The binder in this story, a 63-residue minibinder, covers a largely helical patch on a glycoprotease family protein from Lentisphaera. It lays a four-stranded sheet across that surface, meeting a mix of hydrophobic side chains, small residues and polar groups. Every structure and binding outcome here is a computational prediction, and none comes from an assay.

Target sequence: MIALLDTSTDTAVFALIKDGETLFHAEKTGRFGASVILPKMIESAREQGLHISEVQSWLVGKGPGSFTGTRVGIAFAHGISTGFGTLMKGCNSGFSFLEYAIKEKPDVQSIAVLHDGRRDEVIANTFELLEGQWTEKEIFICKIAEIAEKSSEYDALVSPMPEEKLAEVNSSIPLICDVKPHIQGLCLDGHAHPKDPSEEALSLQPIYVRPAVFVEPLKTRNPQI

Starting binder: MLFVFVFVSKDGKPVIVKITKDEDGEVLEIEKSEEPQTISLEELKEEFKKEDENLEFFVFYNN

The predicted pose of the binder on its target:
Amino acid sequence: MIALLDTSTDTAVFALIKDGETLFHAEKTGRFGASVILPKMIESAREQGLHISEVQSWLVGKGPGSFTGTRVGIAFAHGISTGFGTLMKGCNSGFSFLEYAIKEKPDVQSIAVLHDGRRDEVIANTFELLEGQWTEKEIFICKIAEIAEKSSEYDALVSPMPEEKLAEVNSSIPLICDVKPHIQGLCLDGHAHPKDPSEEALSLQPIYVRPAVFVEPLKTRNPQI
Amino acid sequence: MLFVFVFVSKDGKPVIVKITKDEDGEVLEIEKSEEPQTISLEELKEEFKKEDENLEFFVFYNN
């Protein structure tokens, strides 16, 4: 049995797969984030007789996406790996969006996934179909106003962002907005599953497009005495 | 706000993932640790509850 997890968007998604069949699927969009939602989804699976202790392999979204949300999902994965000894595979979270383009245009060979880059920017996460396998190509930041100029290199654009945030995009190719992660898409990642903790650690490295900026905490709350 | 995940193995030490959030829901800190097998889950929960009365505490078992 394989587990699929992604917390890189405002929608946490958890699924259990066996022999190509989805045995359990839960998703929740919410203010509380993955730290509250994950335990509840796992408890719901247990109530149906599906135990995470029986999972042989985990596929975990590592971004691009929410910095905070992705860290919670990866921290959970490390807890399972350390506590249960089950090795985890980190996957580019962009894989969970490819099926929307494939369904819209079955002959698609190149896809750009557009993640929220804050303000007037997106994080473009690009994929190509090479010898029957979807492969990561590039990750870069660009302004929303400039997407149409770059879009001619791709067969489709997919984004979890609201349509209104991408309204100024004058793309001549399909642009599919307002979509949630299709978690089974993580199975399209062709990288080998980690065989030891060293490979696991490399696999679970979060995808951050911008350098982390360390800022000393501001003392805006009441200090403790 | 404090969120604690505990991963319990049949033959191993309990593994703890501790997540600290501010009042806006932003993650301030994430820590992973292991506890001695001799500590009970009840004792562990009470220790974390001293840090935050509104503790969320979740336990996951390996059969």
């Amino acid at each position: 049995m394989i587990a699929l997890l992604d917390t890189s968007t405002d929608t946490a998604v958890f699924a259990l797969i066996k022999d190509g069949e989805t045995l359990f699927h839960a998703e929740k969009t919410g203010r509380f984030g993955a730290s509250v939602i994950l335990p509840k989804m796992i408890e719901s699976a247990r109530e149906q007789g599906l135990h995470i202790s029986e999972v042989q392999s985990w596929l975990v979204g590592k971004g691009p996406g929410s910095f905070t949300g992705t860290r919670v999902g990866i921290a959970f994965a490390h807890g399972i790996s350390t506590g249960f000894g089950t090795l985890m595979k980190g996957c580019n979270s962009g894989f969970s969006f490819l099926e929307y383009a494939i369904k819209e245009k079955p002959d698609v060979q190149s896809i750009a996934v557009l993640h929220d880059g804050r303000r007037d920017e997106v994080i473009a996460n690009t994929f190509e179909l090479l010898e029957g396998q979807w492969t990561e190509k590039e990750i870069f930041i660009c302004k929303i106003a400039e997407i149409a100029e770059k879009s001619s290199e791709y067969d489709a654009l997919v984004s979890p962002m609201p349509e209104e945030k991408l309204a100024e995009v004058n793309s001549s190719i399909p642009l599919i907005c307002d979509v949630k992660p299709h978690i089974q898409g993580l199975c399209l990642d062709g990288h080998a599953h980690p065989k030891d903790p060293s490979e696991e650690a490399l696999s679970l490295q979060p995808i951050y497009v911008r350098p982390a900026v360390f800022v000393e905490p501001l003392k805006t709350r009441n200090p403790q005495i | 706000m404090l969120f604690v995940f505990v991963f319990v193995s049949k033959d191993g030490k309990p593994v703890i993932v501790k997540i600290t959030k501010d009042e806006d829901g932003e993650v301030l800190e994430i820590e992973k640790s292991e506890e001695p097998q001799t500590i009970s889950l009840e004792e562990l929960k009470e220790e974390f509850k001293k840090e935050d009365e509104n503790l969320e505490f979740f336990v996951f078992y390996n059969n």

Each mutant is made from the running best, initially the starting binder, and compared with it.

## Mutant 1: F5L

Binder F5, on the first strand, rests against target S35, P39 and F76. After F5L, the binder is predicted to show a large loss in affinity. No reliable pose emerges. Leucine is hydrophobic too, but its branched shape may suit this spot less well than a flat ring.

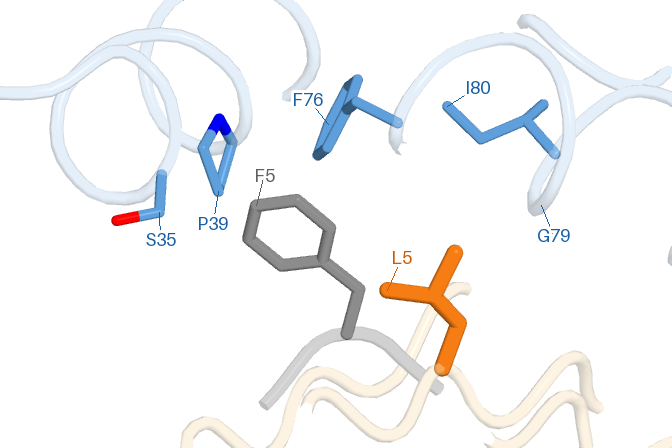
F5L near target S35, P39, F76, G79 and I80, with the old side chain gray, the new one orange and target residues blue. Here and below, any dashes link polar atoms that lie close in one sampled model; only those that persist from model to model count as bonds in the text.

## Mutant 2: I30Y

On the binder's third strand, I30 lies against target R71 and A75. The computed outcome of I30Y is weaker engagement. The tyrosine finds no lasting contact and the pose shifts, costing hydrogen bonds to target S35, T68 and T82 despite some new packing elsewhere. The ring may be too bulky here.

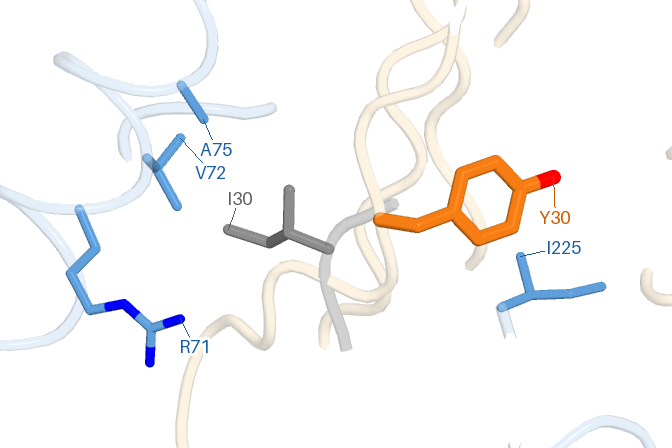
I30Y with target R71, V72, A75 and I225.

## Mutant 3: E23R+L28F

Neither E23, in a binder loop, nor L28, on the third strand, keeps steady contact with the target. In this binder, E23R+L28F sharply reduces predicted binding. The mutant has no dependable pose, and the old contacts cannot tell us whether the charge reversal or the added ring is responsible.

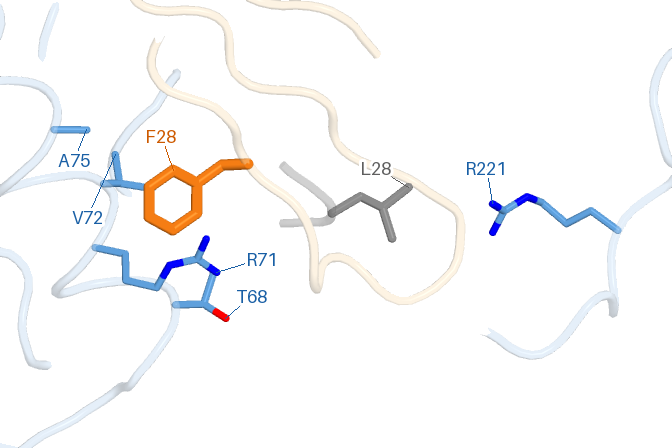
L28F, laid onto the earlier design's pose, with target T68, R71, V72, A75 and R221.

## Mutant 4: F60V+N62F

Binder F60, on the fourth strand, touches target P39, I42, I52 and F76, while N62 in the tail meets target F84. Under F60V+N62F, modelled affinity goes far down. No convincing complex forms. Valine probably cannot span the hydrophobic cluster that phenylalanine covered, though the new ring at 62 could also contribute.

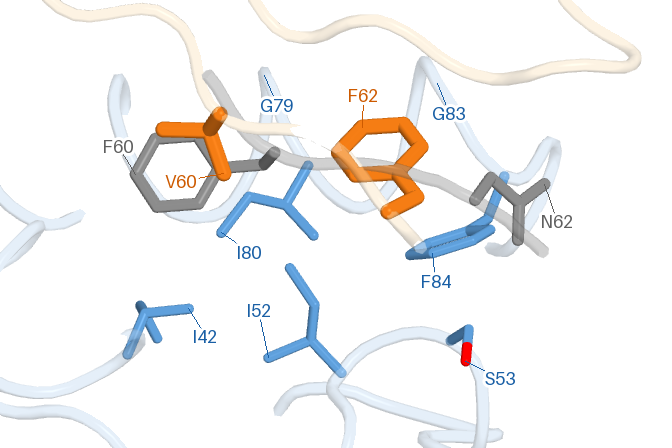
F60V+N62F with target I42, I52, S53, G79, I80, G83 and F84.

## Mutant 5: F58L+N62T

Binder F58 sits on target P39, and N62 on target F84. With F58L+N62T, predicted binding deteriorates badly. The binder's placement becomes uncertain. Aromatic rings stack well against proline, so losing that pairing is a plausible cause, but the two edits cannot be separated.

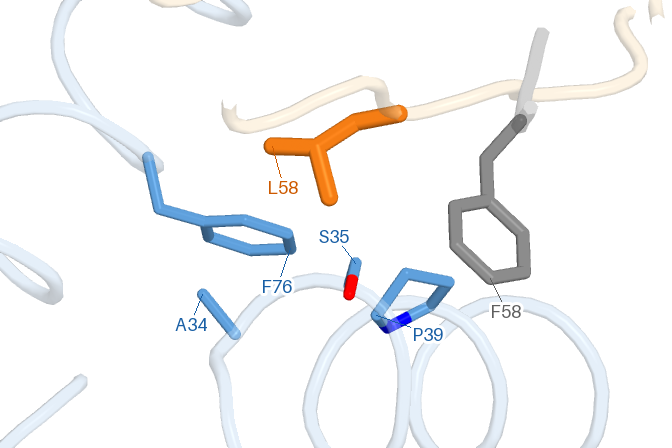
F58L with target A34, S35, P39 and F76.

## Mutant 6: E34T

E34, on the binder's third strand, only grazes target T82. E34T is expected to raise affinity, and this mutant becomes the running best. Threonine makes the same faint contact, so the interface offers no explanation. Its preference for strands may help steady the sheet.

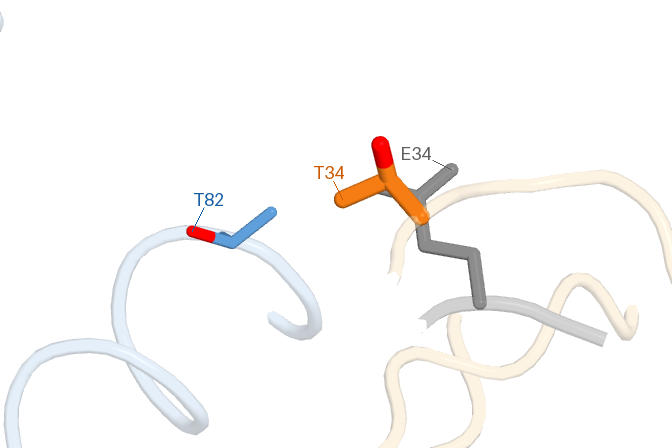
E34T beside target T82.

## Mutant 7: L28V

Binder L28 has no regular partner on the target. After L28V, predicted affinity is about level with the running best, which stays in place. Valine makes no steady contact either, suggesting that a slightly smaller aliphatic side chain matters little here.

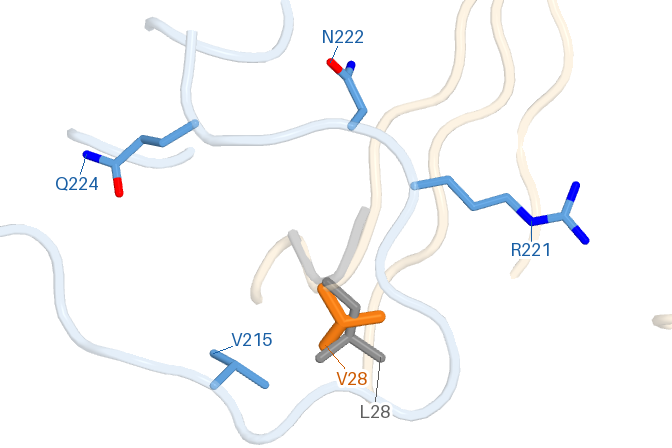
L28V with target V215, R221, N222 and Q224.

## Mutant 8: F5W+L28I

Binder F5 contacts target S35, P39 and F76, while L28 stays clear of the interface. The predicted outcome of F5W+L28I is an improvement, and both edits carry forward.

Tryptophan keeps those partners, reaches target V72 and A75, and hydrogen-bonds to the backbone of target S35, something its ring NH allows and phenylalanine's side chain cannot do. Binder V17 and I19 give up their contacts with target A75 and V72, and I28 has no steady partner. W5 is the likelier source of the gain, though it is not tested alone.

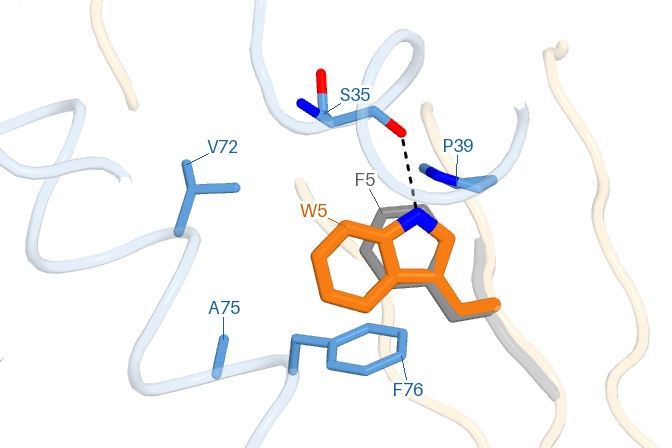
F5W with target S35, P39, V72, A75 and F76.

## Mutant 9: V8I+V15I

Binder V8 brushes target G83 and F84, and V15, on the second strand, lies on target T82 and G83. In this binder, V8I+V15I reduces computed binding. I15 keeps the same partners, I8 grazes only target F84, and binder K21 picks up a hydrogen bond to the backbone of target F32. Those contacts do not account for the loss, though the extra bulk may crowd a close fit.

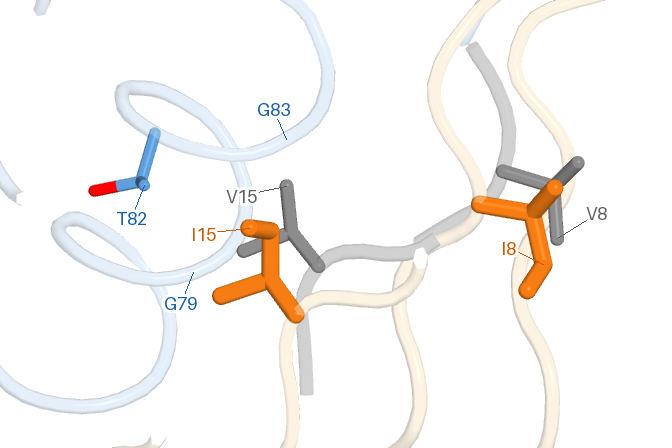
V8I+V15I with target G79, T82 and G83.

## Mutant 10: F3Y+F60Y

Binder F3 covers target S35 and V36, and F60 covers target P39, I42, I52 and F76. Under F3Y+F60Y, predicted affinity goes down. The pose shifts: Y3 leaves target S35, Y60 leaves target P39, and binder W5 loses its hydrogen bond. Neither new hydroxyl finds a hydrogen-bond partner on the target, so either may be an unrewarded polar group in a hydrophobic setting.

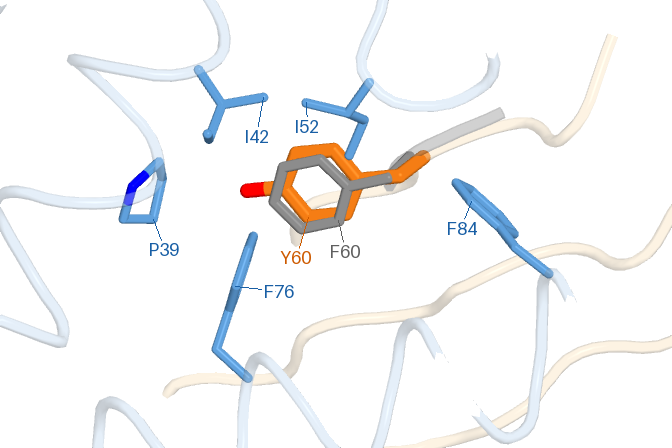
F60Y with target P39, I42, I52, F76 and F84.

## Mutant 11: P14I+S33T

Binder P14 and S33, on the second and third strands, make no sustained target contact. With P14I+S33T, modelled binding improves, giving a new running best. The replacements stay off the target too, so any benefit is probably indirect. Isoleucine and threonine both favor strands, and replacing proline restores a backbone NH, which could firm up the sheet.

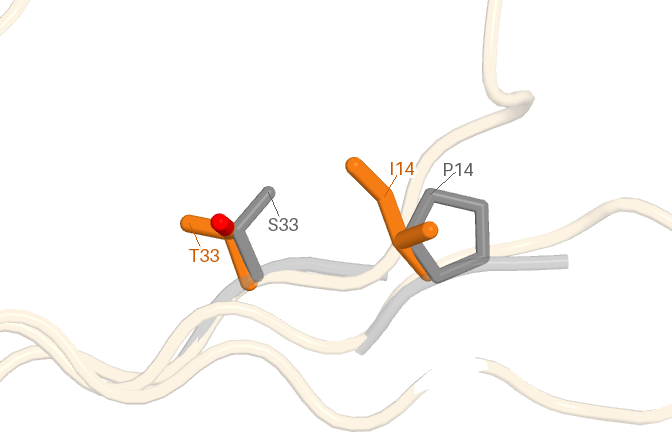
P14I+S33T, with no target residue close enough to be drawn.

## Mutant 12: N63L

The binder's last residue, N63, makes a backbone hydrogen bond with target S53. N63L is expected to lower affinity substantially. That bond disappears as leucine settles against target I52 and F84, while binder F60 loses the former and F7 the latter. The new side chain seems to compete with the rings already serving this patch.

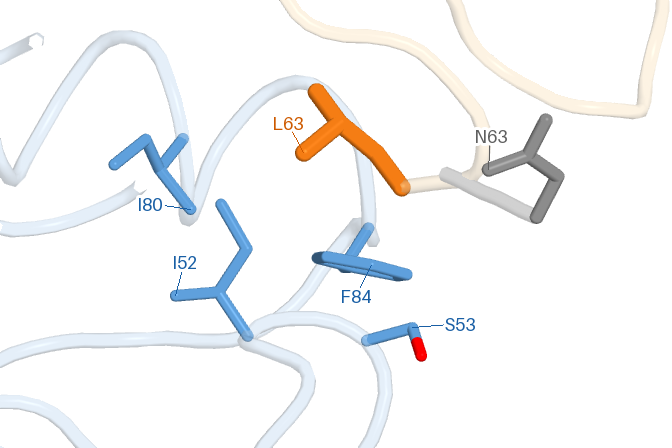
N63L, with the old binder laid onto the new pose, near target I52, S53, I80 and F84.

## Mutant 13: F7Q

Binder F7, on the first strand, nestles among target F76, G79, I80 and F84. After F7Q, the binder is predicted to suffer a steep loss in affinity. Glutamine touches only target G83 and F84. The missing side chain of target G79 probably leaves a hollow in the helix that a flat, nonpolar ring fills much better than a flexible amide.

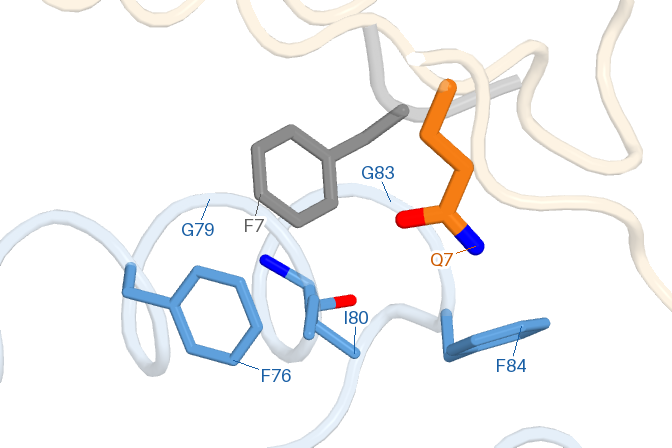
F7Q with target F76, G79, I80, G83 and F84.

## Mutant 14: F7E+F58M

Binder F7 occupies that same hollow, and F58 now rests on target V36 as well as P39. The computed outcome of F7E+F58M is a heavy loss. No trustworthy pose remains. Burying a charge among hydrophobic residues is likely costly, in line with F7Q, although methionine at 58 may share the blame.

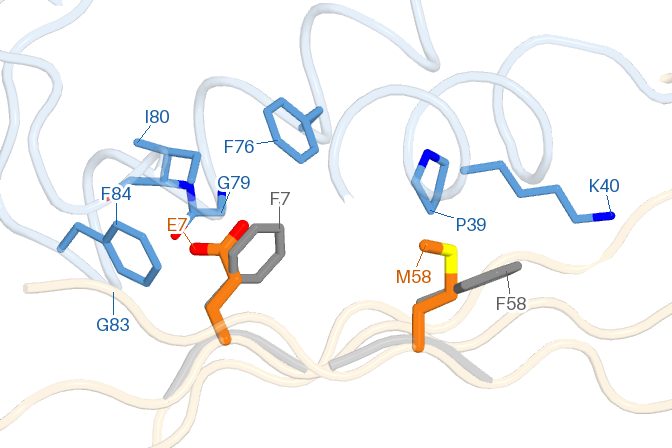
F7E+F58M, laid onto the earlier design's pose, with target P39, K40, F76, G79, I80, G83 and F84.

## Mutant 15: W5L+D24L

Binder W5 hydrogen-bonds to target S35 and spreads over it and P39, V72, A75 and F76, whereas the loop residue D24 has no steady partner. In this binder, W5L+D24L greatly reduces predicted binding. The pose moves, L5 scarcely reaches target F76, and L24 stays off the target. The result echoes F5L, pointing toward leucine at 5 without clearing D24L.

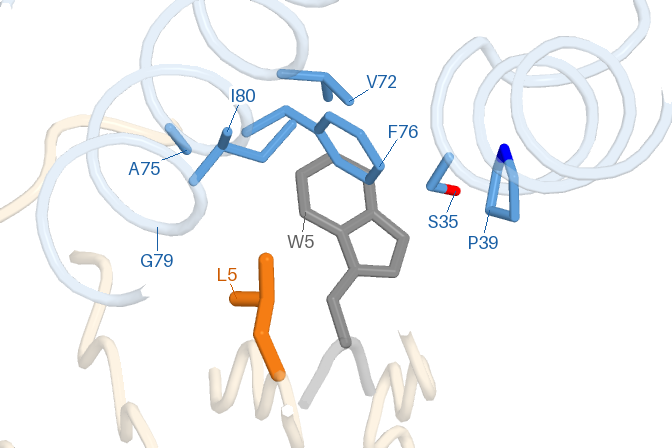
W5L with target S35, P39, V72, A75, F76, G79 and I80.

## Mutant 16: W5T

Binder W5 again starts with its broad contacts from target S35 to F76. Under W5T, modelled affinity holds roughly steady, and the running best keeps its tryptophan.

Threonine touches only target F76. Binder V15, V17 and I19 gain contacts with target G79, A75 and S35, respectively, while a few others lapse. Size alone therefore cannot explain position 5. Perhaps a small, strand-favoring residue lets its neighbors close in, where leucine neither fills the space nor makes way.

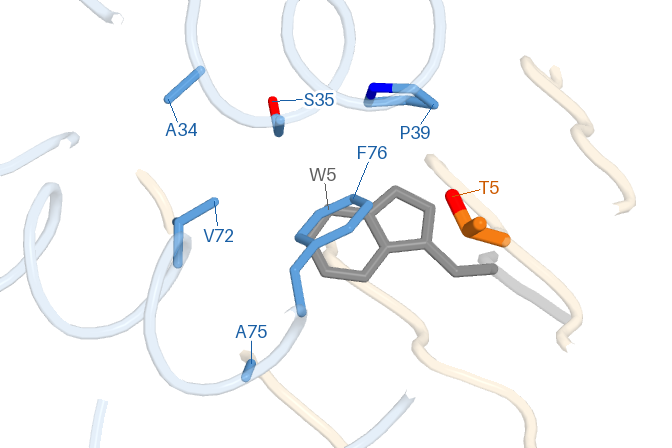
W5T with target A34, S35, P39, V72, A75 and F76.

## Mutant 17: D24E+F58L

Binder D24 remains away from the target, while F58 lies across target V36 and P39. With D24E+F58L, predicted binding deteriorates markedly. E24 finds no partner, and L58 keeps only target P39. The pose shifts, and binder W5 loses its hydrogen bond and its contact with target V72. The missing ring is the likelier cause, although no edit at 58 is ever tested alone.

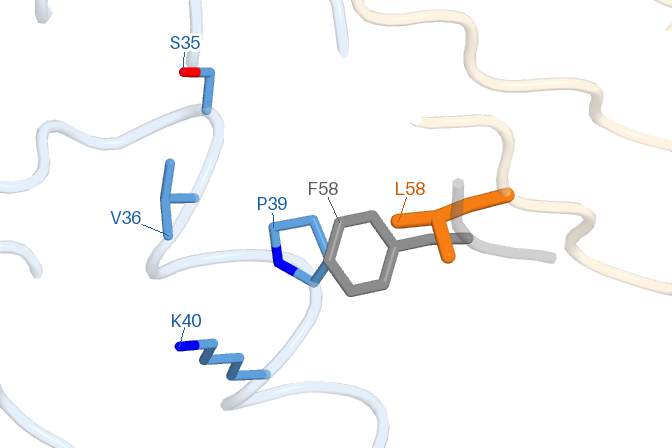
F58L with target S35, V36, P39 and K40.

## What this target wants

The overall best is mutant 11, which carries F5W+P14I+L28I+S33T+E34T. It has a confidently modelled interface and is predicted to bind far better than the starting binder.

Final binder: MLFVWVFVSKDGKIVIVKITKDEDGEVIEIEKTTEPQTISLEELKEEFKKEDENLEFFVFYNN

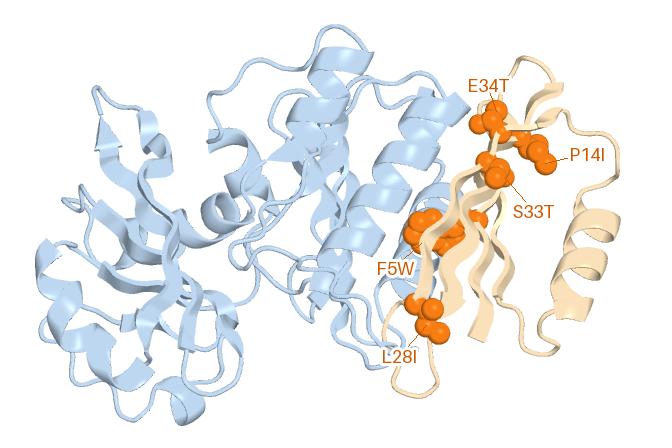
The whole final complex, with the target pale blue, the binder pale orange and side chains that differ from the start as orange spheres.

The predictions favor an aromatic face on the binder's first and fourth strands. The clearest case is F7, lying over target G79 among F76, I80 and F84. Binder F3 and F58 cover the region of target S35, V36 and P39, and F60 reaches target I42, I52 and F76, though the evidence for these three comes from paired edits. At binder position 5, tryptophan offers broad packing and a hydrogen bond to the target backbone, yet threonine does about as well.

Around that core, the models favor compact aliphatic side chains, with binder V15 on target T82 and G83, and binder I30 on target R71 and A75. Binder K21, E26, K32 and N63 supply hydrogen bonds to target S35, T68, T82 and S53, respectively. Strand-favoring residues at binder positions 14, 33 and 34 appear to help with little or no target contact.

The predictions argue against leucine at binder position 5, polar or charged residues at 7, a bulky ring at 30 and leucine at 63. More tentatively, they discourage giving up the phenylalanines at 58 and 60, or adding hydroxyls to the rings at 3 and 60.